The starting design was a 66-residue helical minibinder, modelled against a bacterial transcriptional regulator of the ArpU family.

Target sequence: MQLFPDIDDKKTKQNARNLLKKYRRLQRIAGTPQFNITSPIIKEVPIQHTNTHRSQQHFIRKIDAEKEKLKIDNALARLSLINRQLLYYTYCSVEKKTNVWIASELGYSVSNVETLKCVALLEFAEAYESGLLQCYKSATD

Starting design: MTPEEIRAAIVAHAYFFFGLDPNDPEYAELSAGLEEIYARGEGNEPLRRREKREVLRRIDRRRRAQ

The binder met the target with two helices. On helix 1, Phe16 lay against target Tyr23, Leu76, Tyr88 and Cys92, while Phe17 nestled among target Leu81, Gln85, Tyr88 and Tyr89. On either side of this pair, Tyr15 touched target Gln34 and Phe18 touched target Leu81. On helix 3, Arg49, Lys52 and Arg53 gathered around target Glu105, and Asp60 rested against target Leu81.

All structures and binding effects described here were computed by a model, and experiments might show something different. Each variant was compared with the parent sequence, meaning the best design up to that point.

## Variant 1: Gly33Glu

Gly33Glu, in binder helix 2, was predicted to be beneficial. Neither residue kept a steady contact with the target, so contacts did not explain the gain. Glutamate favors a helix more than flexible glycine does, and may have steadied the binder's fold. The edit was carried forward.

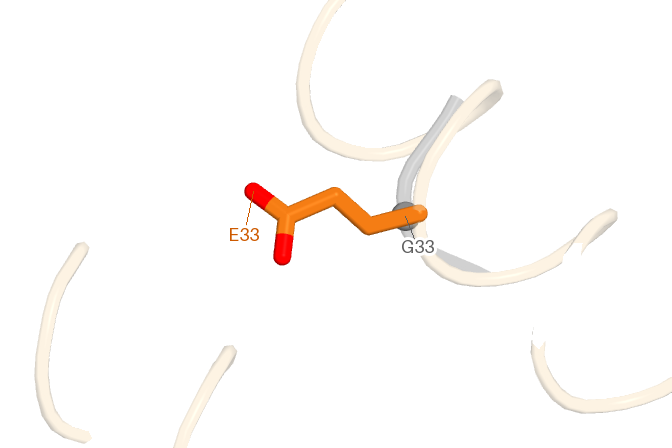
Gly33Glu, with the old side chain gray and the new one orange; target residues, blue in close-ups, were too distant to be drawn here. Throughout, dashed lines are the polar contacts of just the one model drawn; the text counts only contacts that most of the models share.

## Variant 2: Phe17Gln

Predicted affinity fell sharply with Phe17Gln in helix 1. The phenylalanine had fitted against target Leu81, Gln85, Tyr88 and Tyr89, and its backbone had formed a hydrogen bond to target Arg84. With glutamine, the binder could not be placed reliably. A flexible, polar amide was probably a poor substitute for a flat hydrophobic ring among leucine and tyrosine side chains. The edit was discarded.

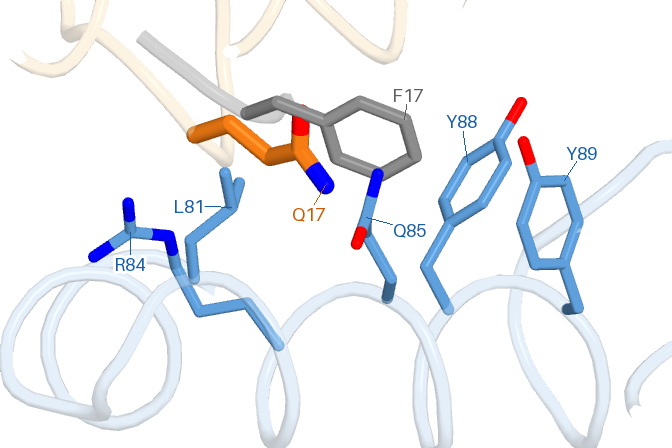
Phe17Gln beside target Leu81, Arg84, Gln85, Tyr88 and Tyr89.

## Variant 3: Arg53Asn

Arg53Asn, in helix 3, was predicted to impair binding. Arginine had formed hydrogen bonds to the backbone of target Ser104 and Glu105 while lying along target Leu106 and Gly107. Asparagine kept only the bond to Glu105. Nearby, binder Arg49 gained a hydrogen bond to the backbone of target Ser104 but lost its salt bridge to target Glu105. The shorter, neutral side chain apparently could not cover this helix end as fully, and Arg53 stayed.

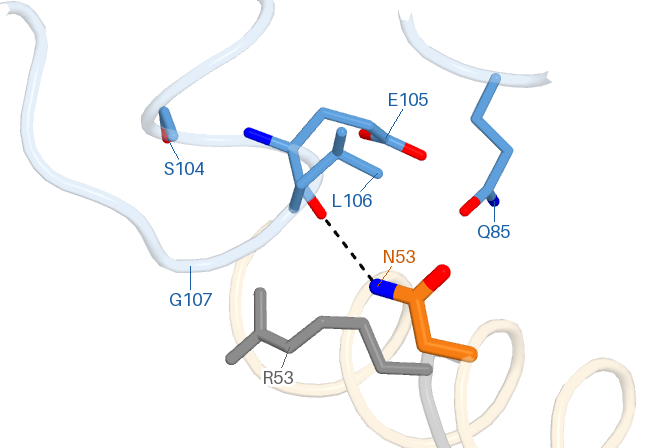
Arg53Asn with target Gln85, Ser104, Glu105, Leu106 and Gly107.

## Variant 4: Phe17Gly, Gly19Ala, Arg49Lys, Lys52Glu

Together, Phe17Gly, Gly19Ala, Arg49Lys and Lys52Glu were predicted to be strongly deleterious, and no dependable bound arrangement emerged. Glycine removed the ring at binder position 17, while the loop residue Gly19 had had no lasting contact to lose. Binder Arg49 and Lys52 had both formed salt bridges with target Glu105. Lysine preserved the charge at 49, but glutamate reversed it at 52. Ring loss and charge repulsion were both plausible causes, though the combination could not separate them. None of the edits was kept.

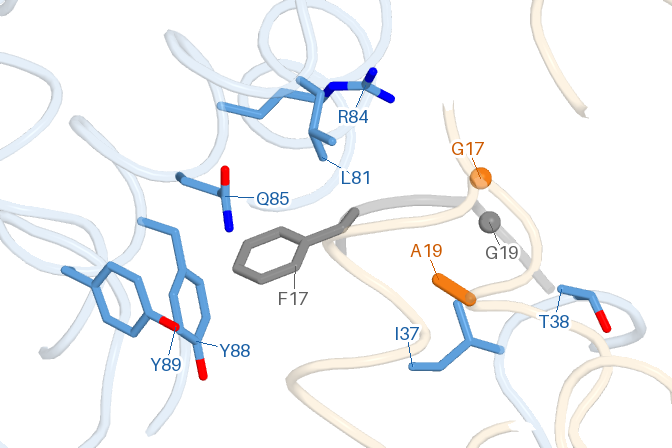
Phe17Gly and Gly19Ala, with the variant laid onto the parent's pose, near target Ile37, Thr38, Leu81, Arg84, Gln85, Tyr88 and Tyr89.

## Variant 5: Tyr15Phe, Phe17Tyr, Leu20Lys, Arg53Leu

The variant carrying Tyr15Phe, Phe17Tyr, Leu20Lys and Arg53Leu scored far below the parent sequence, and its position on the target was uncertain. In the parent, binder Tyr15 had formed a hydrogen bond to target Asp73, which a phenylalanine side chain could not make. Position 17 acquired a hydroxyl, and leucine at 53 lacked arginine's means of bonding to the target backbone. Binder Leu20, in a loop, had made no regular contact. Several edits could have contributed, and all were dropped.

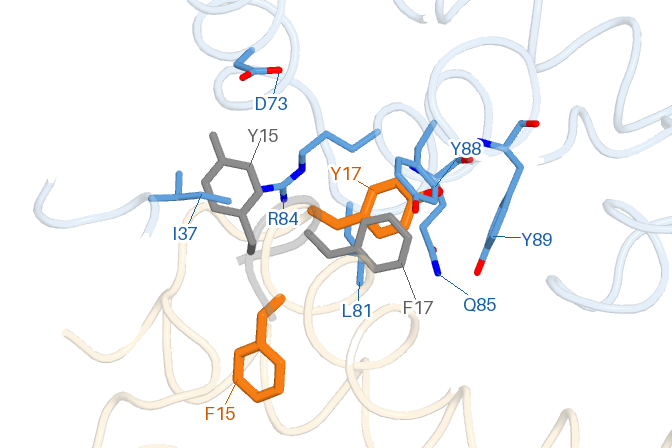
Phe17Tyr and Tyr15Phe, with the variant laid onto the parent's pose, among target residues including Asp73, Leu81, Tyr88 and Tyr89.

## Variant 6: Ala12Thr, Phe17Gln, Leu20Glu, Asp60Tyr

The predicted effect of Ala12Thr, Phe17Gln, Leu20Glu and Asp60Tyr was strongly negative. Binder Ala12 had touched target Tyr88, Asp60 had touched target Leu81, and Leu20 had had no steady partner. The new complex was too uncertain for its contacts to be read. Phe17Gln had already been very damaging alone and could have accounted for this result, so little was learned about the other three edits. The parent sequence was retained.

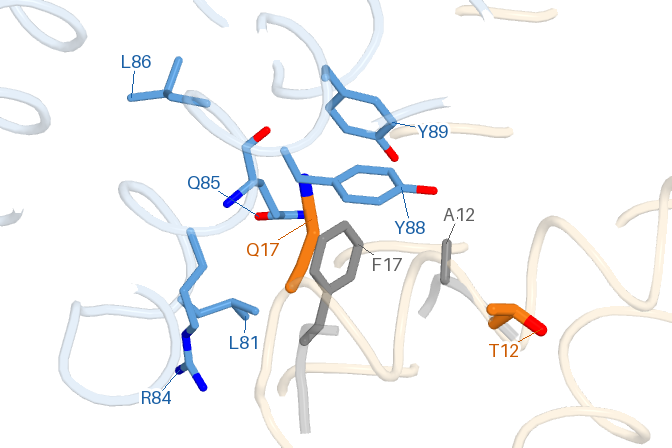
Phe17Gln and Ala12Thr, with the variant laid onto the parent's pose, beside target Leu81, Arg84, Gln85, Leu86, Tyr88 and Tyr89.

## Variant 7: Ala12Val

With Ala12Val in helix 1, predicted affinity rose. Valine sat against target Tyr88, as alanine had. Its branched, nonpolar side chain may have suited the neighboring ring better, although the unchanged contact offered no clear explanation. Val12 joined Glu33 in the parent sequence.

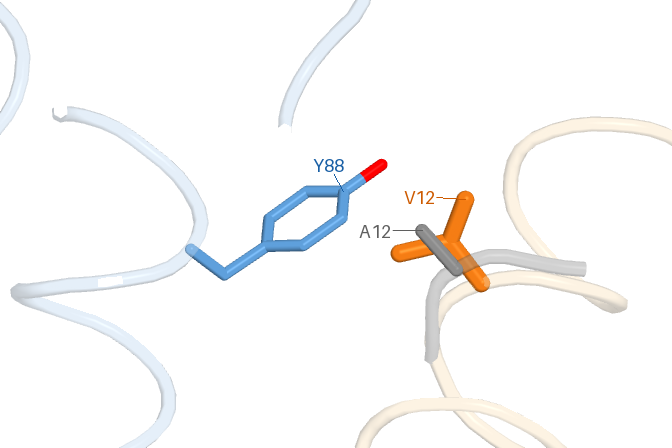
Ala12Val next to target Tyr88.

## Variant 8: Leu56Phe

Leu56Phe, in helix 3, was predicted to impair binding severely. Leucine and phenylalanine both only grazed target Leu81 and Gln85, leaving the loss unexplained by contacts. The rigid ring may have been hard to accommodate in this particular sequence. The variant was set aside.

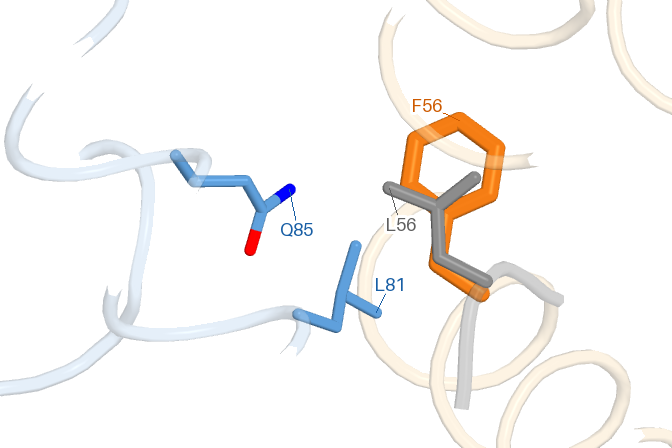
Leu56Phe near target Leu81 and Gln85.

## Variant 9: Phe18Trp

Phe18Trp, in helix 1, had a large negative predicted effect. Phenylalanine had leaned on target Leu81, whereas the tryptophan variant found no convincing placement. Both residues are aromatic, which suggested that size or shape mattered here and that the larger double ring did not fit. The binder kept Phe18.

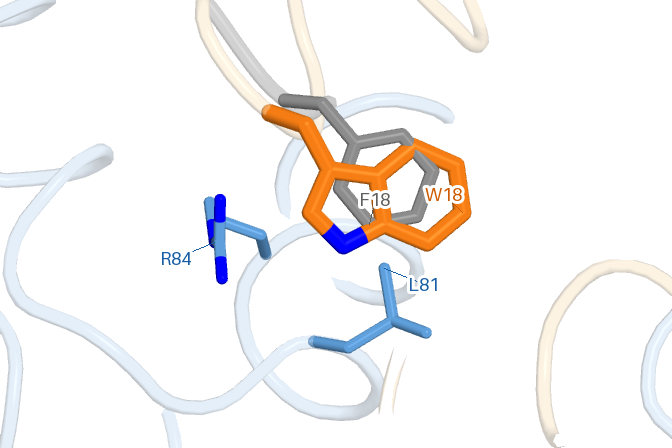
Phe18Trp with target Leu81 and Arg84.

## Variant 10: Phe17Tyr

On its own, Phe17Tyr scored far below the parent sequence. The packing against target Leu81, Gln85, Tyr88 and Tyr89 gave way to a complex that could not be modelled with confidence. Tyrosine differs only by a hydroxyl at the ring's tip, so the site probably lacked either room or a hydrogen-bond partner for that group. The edit was rejected, and it could by itself have accounted for the result of variant 5.

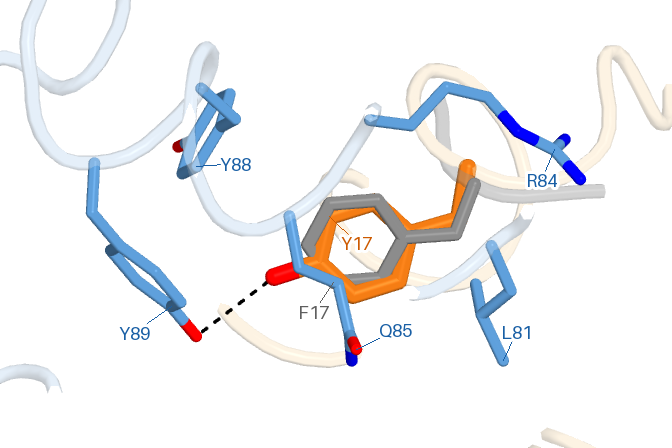
Phe17Tyr among target Leu81, Arg84, Gln85, Tyr88 and Tyr89.

## Variant 11: Ala9Glu, His13Glu, Glu54Gln, Leu56Phe

The combination of Ala9Glu, His13Glu, Glu54Gln and Leu56Phe was predicted to improve binding. On helix 1, Glu9 brushed target Tyr88 where alanine had made no steady contact, and Glu13 kept histidine's faint touch on target Tyr89. On helix 3, position 54 still had no target partner, and position 56 still skimmed target Leu81 and Gln85.

The clearer changes lay elsewhere. Binder Phe16 recovered the contact with target Tyr23 seen in the starting design, and binder Arg48 gained a salt bridge to target Glu105. A small adjustment across the interface may have helped, but no single edit could be credited. All four were carried forward, including Leu56Phe, whose poor result alone suggested that its effect depended on the surrounding sequence.

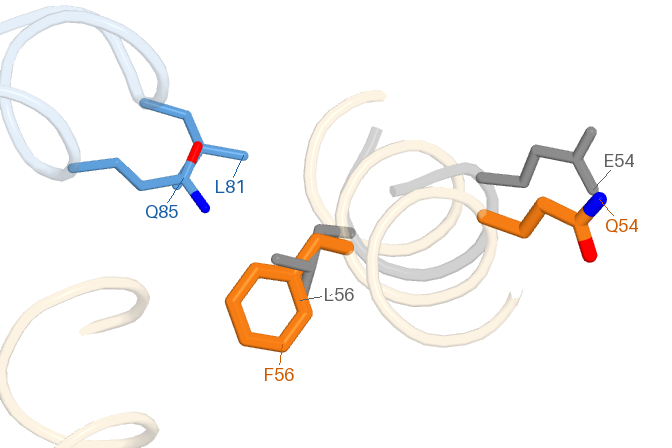
Leu56Phe and Glu54Gln, with target Leu81 and Gln85.

## Variant 12: Arg49Tyr

Predicted affinity fell steeply with Arg49Tyr in helix 3. Arginine had lain against target Ser104 and Glu105, but with tyrosine the model settled on no trustworthy arrangement. A flexible, positive side chain probably suited the neighborhood of that glutamate better than a stiff, neutral ring. The edit was not adopted.

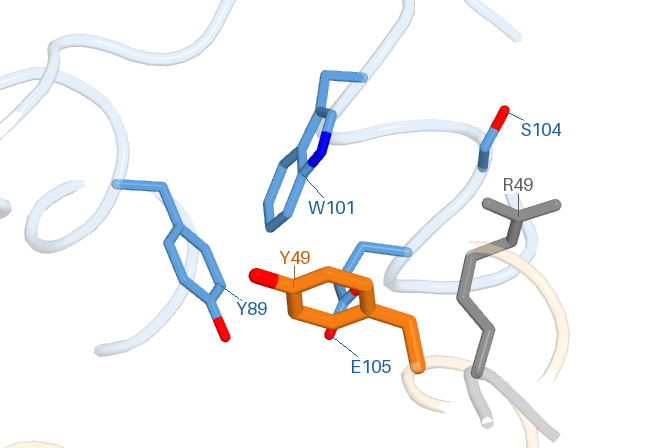
Arg49Tyr, with the variant laid onto the parent's pose, near target Tyr89, Trp101, Ser104 and Glu105.

## Variant 13: Phe16Gln

Phe16Gln, in helix 1, was predicted to be highly deleterious. The ring had contacted target Tyr23, Leu76, Tyr88 and Cys92, and glutamine held on to none of them. The binder also shifted, and its Val12 lost contact with target Tyr88. Phe16 therefore appeared to anchor the helix on this largely hydrophobic patch, and it was retained.

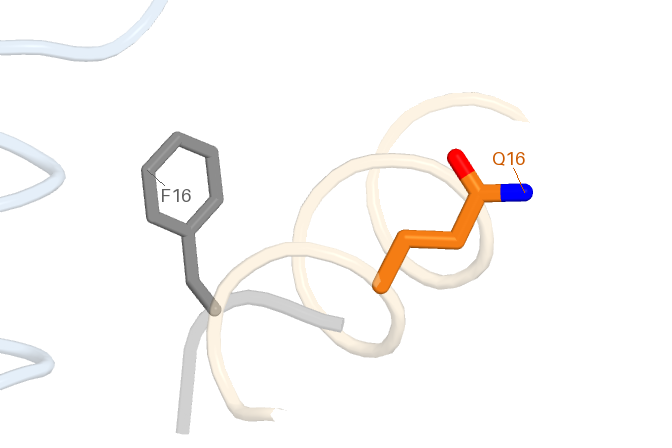
Phe16Gln, with the old binder laid onto the new pose and no target residue near enough to be drawn.

## Variant 14: Arg49His

Arg49His scored far below the parent sequence. Histidine kept arginine's packing against target Ser104 and Glu105, added hydrogen bonds to both, and reached target Trp101, which also gained a hydrogen bond with binder Glu45. However, binder Arg48 lost its salt bridge to target Glu105. Histidine is mostly uncharged at neutral pH, so, as with tyrosine, the loss of positive charge may have been decisive. Extra contacts had not meant stronger predicted binding, and Arg49 remained.

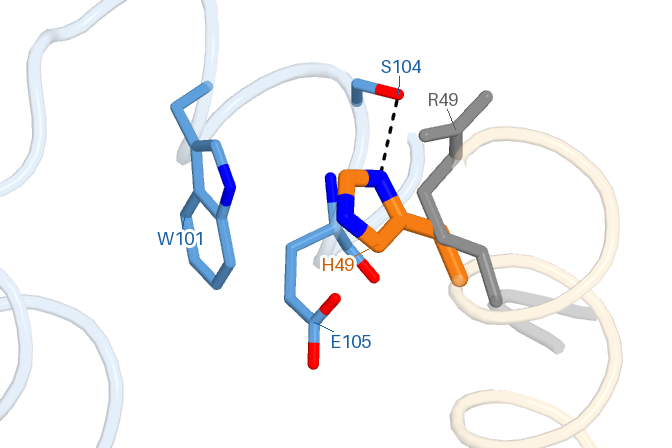
Arg49His beside target Trp101, Ser104 and Glu105.

## Variant 15: Val12Pro

The predicted effect of Val12Pro was positive. Proline touched target Tyr88 more lightly than valine had, but binder Glu13 now lay against that ring and formed a hydrogen bond to target Tyr89. Proline usually disturbs a helix because it lacks a backbone amide hydrogen. Here, a local adjustment of helix 1 may have positioned its neighbor more favorably. Pro12 entered the parent sequence.

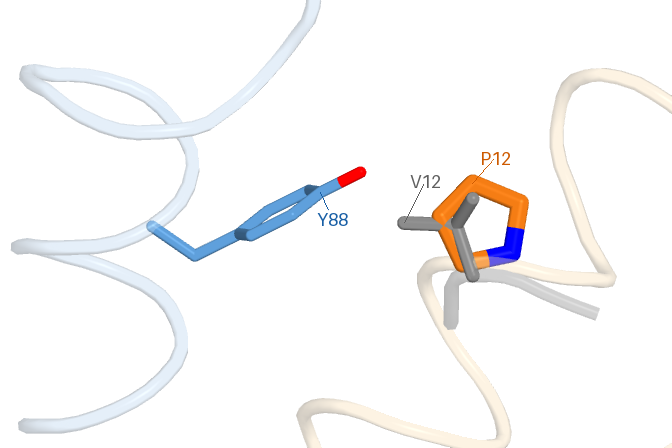
Val12Pro next to target Tyr88.

## Variant 16: Phe17Asn

Phe17Asn was predicted to impair binding greatly. Asparagine kept the contact with target Leu81 and the backbone hydrogen bond to target Arg84, but lost the ring's packing against target Arg84, Gln85, Tyr88 and Tyr89. Since the backbone bond survived, the value of this position seemed to lie mainly in its side chain. The edit was discarded.

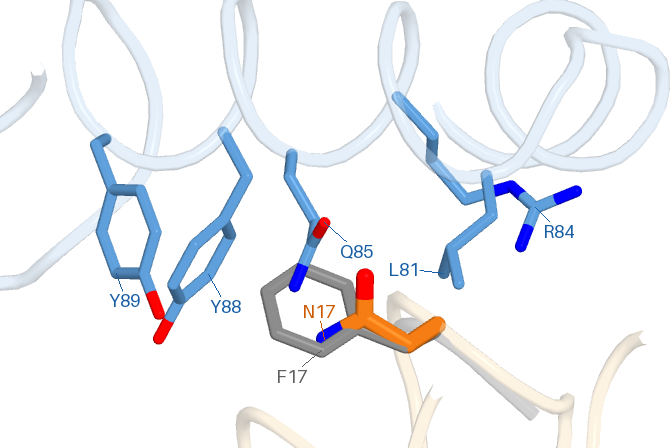
Phe17Asn with target Leu81, Arg84, Gln85, Tyr88 and Tyr89.

## The final design and what the target wanted

The best design overall was variant 15, which scored far above the start and had a confidently predicted interface. Relative to the starting design, it carried Ala9Glu, Ala12Pro, His13Glu, Gly33Glu, Glu54Gln and Leu56Phe.

Final design: MTPEEIRAEIVPEAYFFFGLDPNDPEYAELSAELEEIYARGEGNEPLRRREKRQVFRRIDRRRRAQ

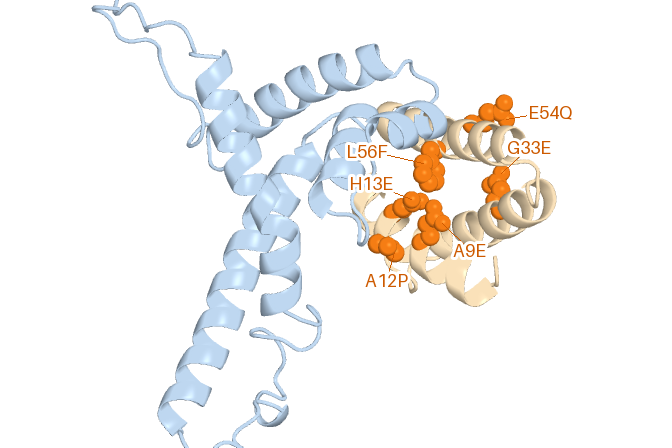
The whole final complex, with the target pale blue, the binder pale orange and side chains that differ from the start as orange spheres.

The predictions favored three phenylalanines on binder helix 1: Phe16 against target Tyr23, Leu76, Tyr88 and Cys92, Phe17 against target Leu81, Arg84, Gln85, Tyr88 and Tyr89, and Phe18 against target Leu81. On helix 3, they favored long, positive side chains. Binder Arg48 and Lys52 formed salt bridges with target Glu105, while binder Arg49 and Arg53 bonded to the nearby target backbone.

The predicted gains came from edits outside these anchors. They included a helix-friendly glutamate at binder position 33 and, at position 12, valine and then proline, the latter beside a Glu13 that reached target Tyr88 and Tyr89. Phenylalanine at binder position 56 was favored only alongside its companion edits.

In the binder, the predictions argued against polar amides at 16 or 17, an added hydroxyl at 17, a larger ring at 18, and neutral replacements for arginine at 49 or 53. They favored keeping the phenylalanine patch and the positive cluster intact while tuning the residues around them.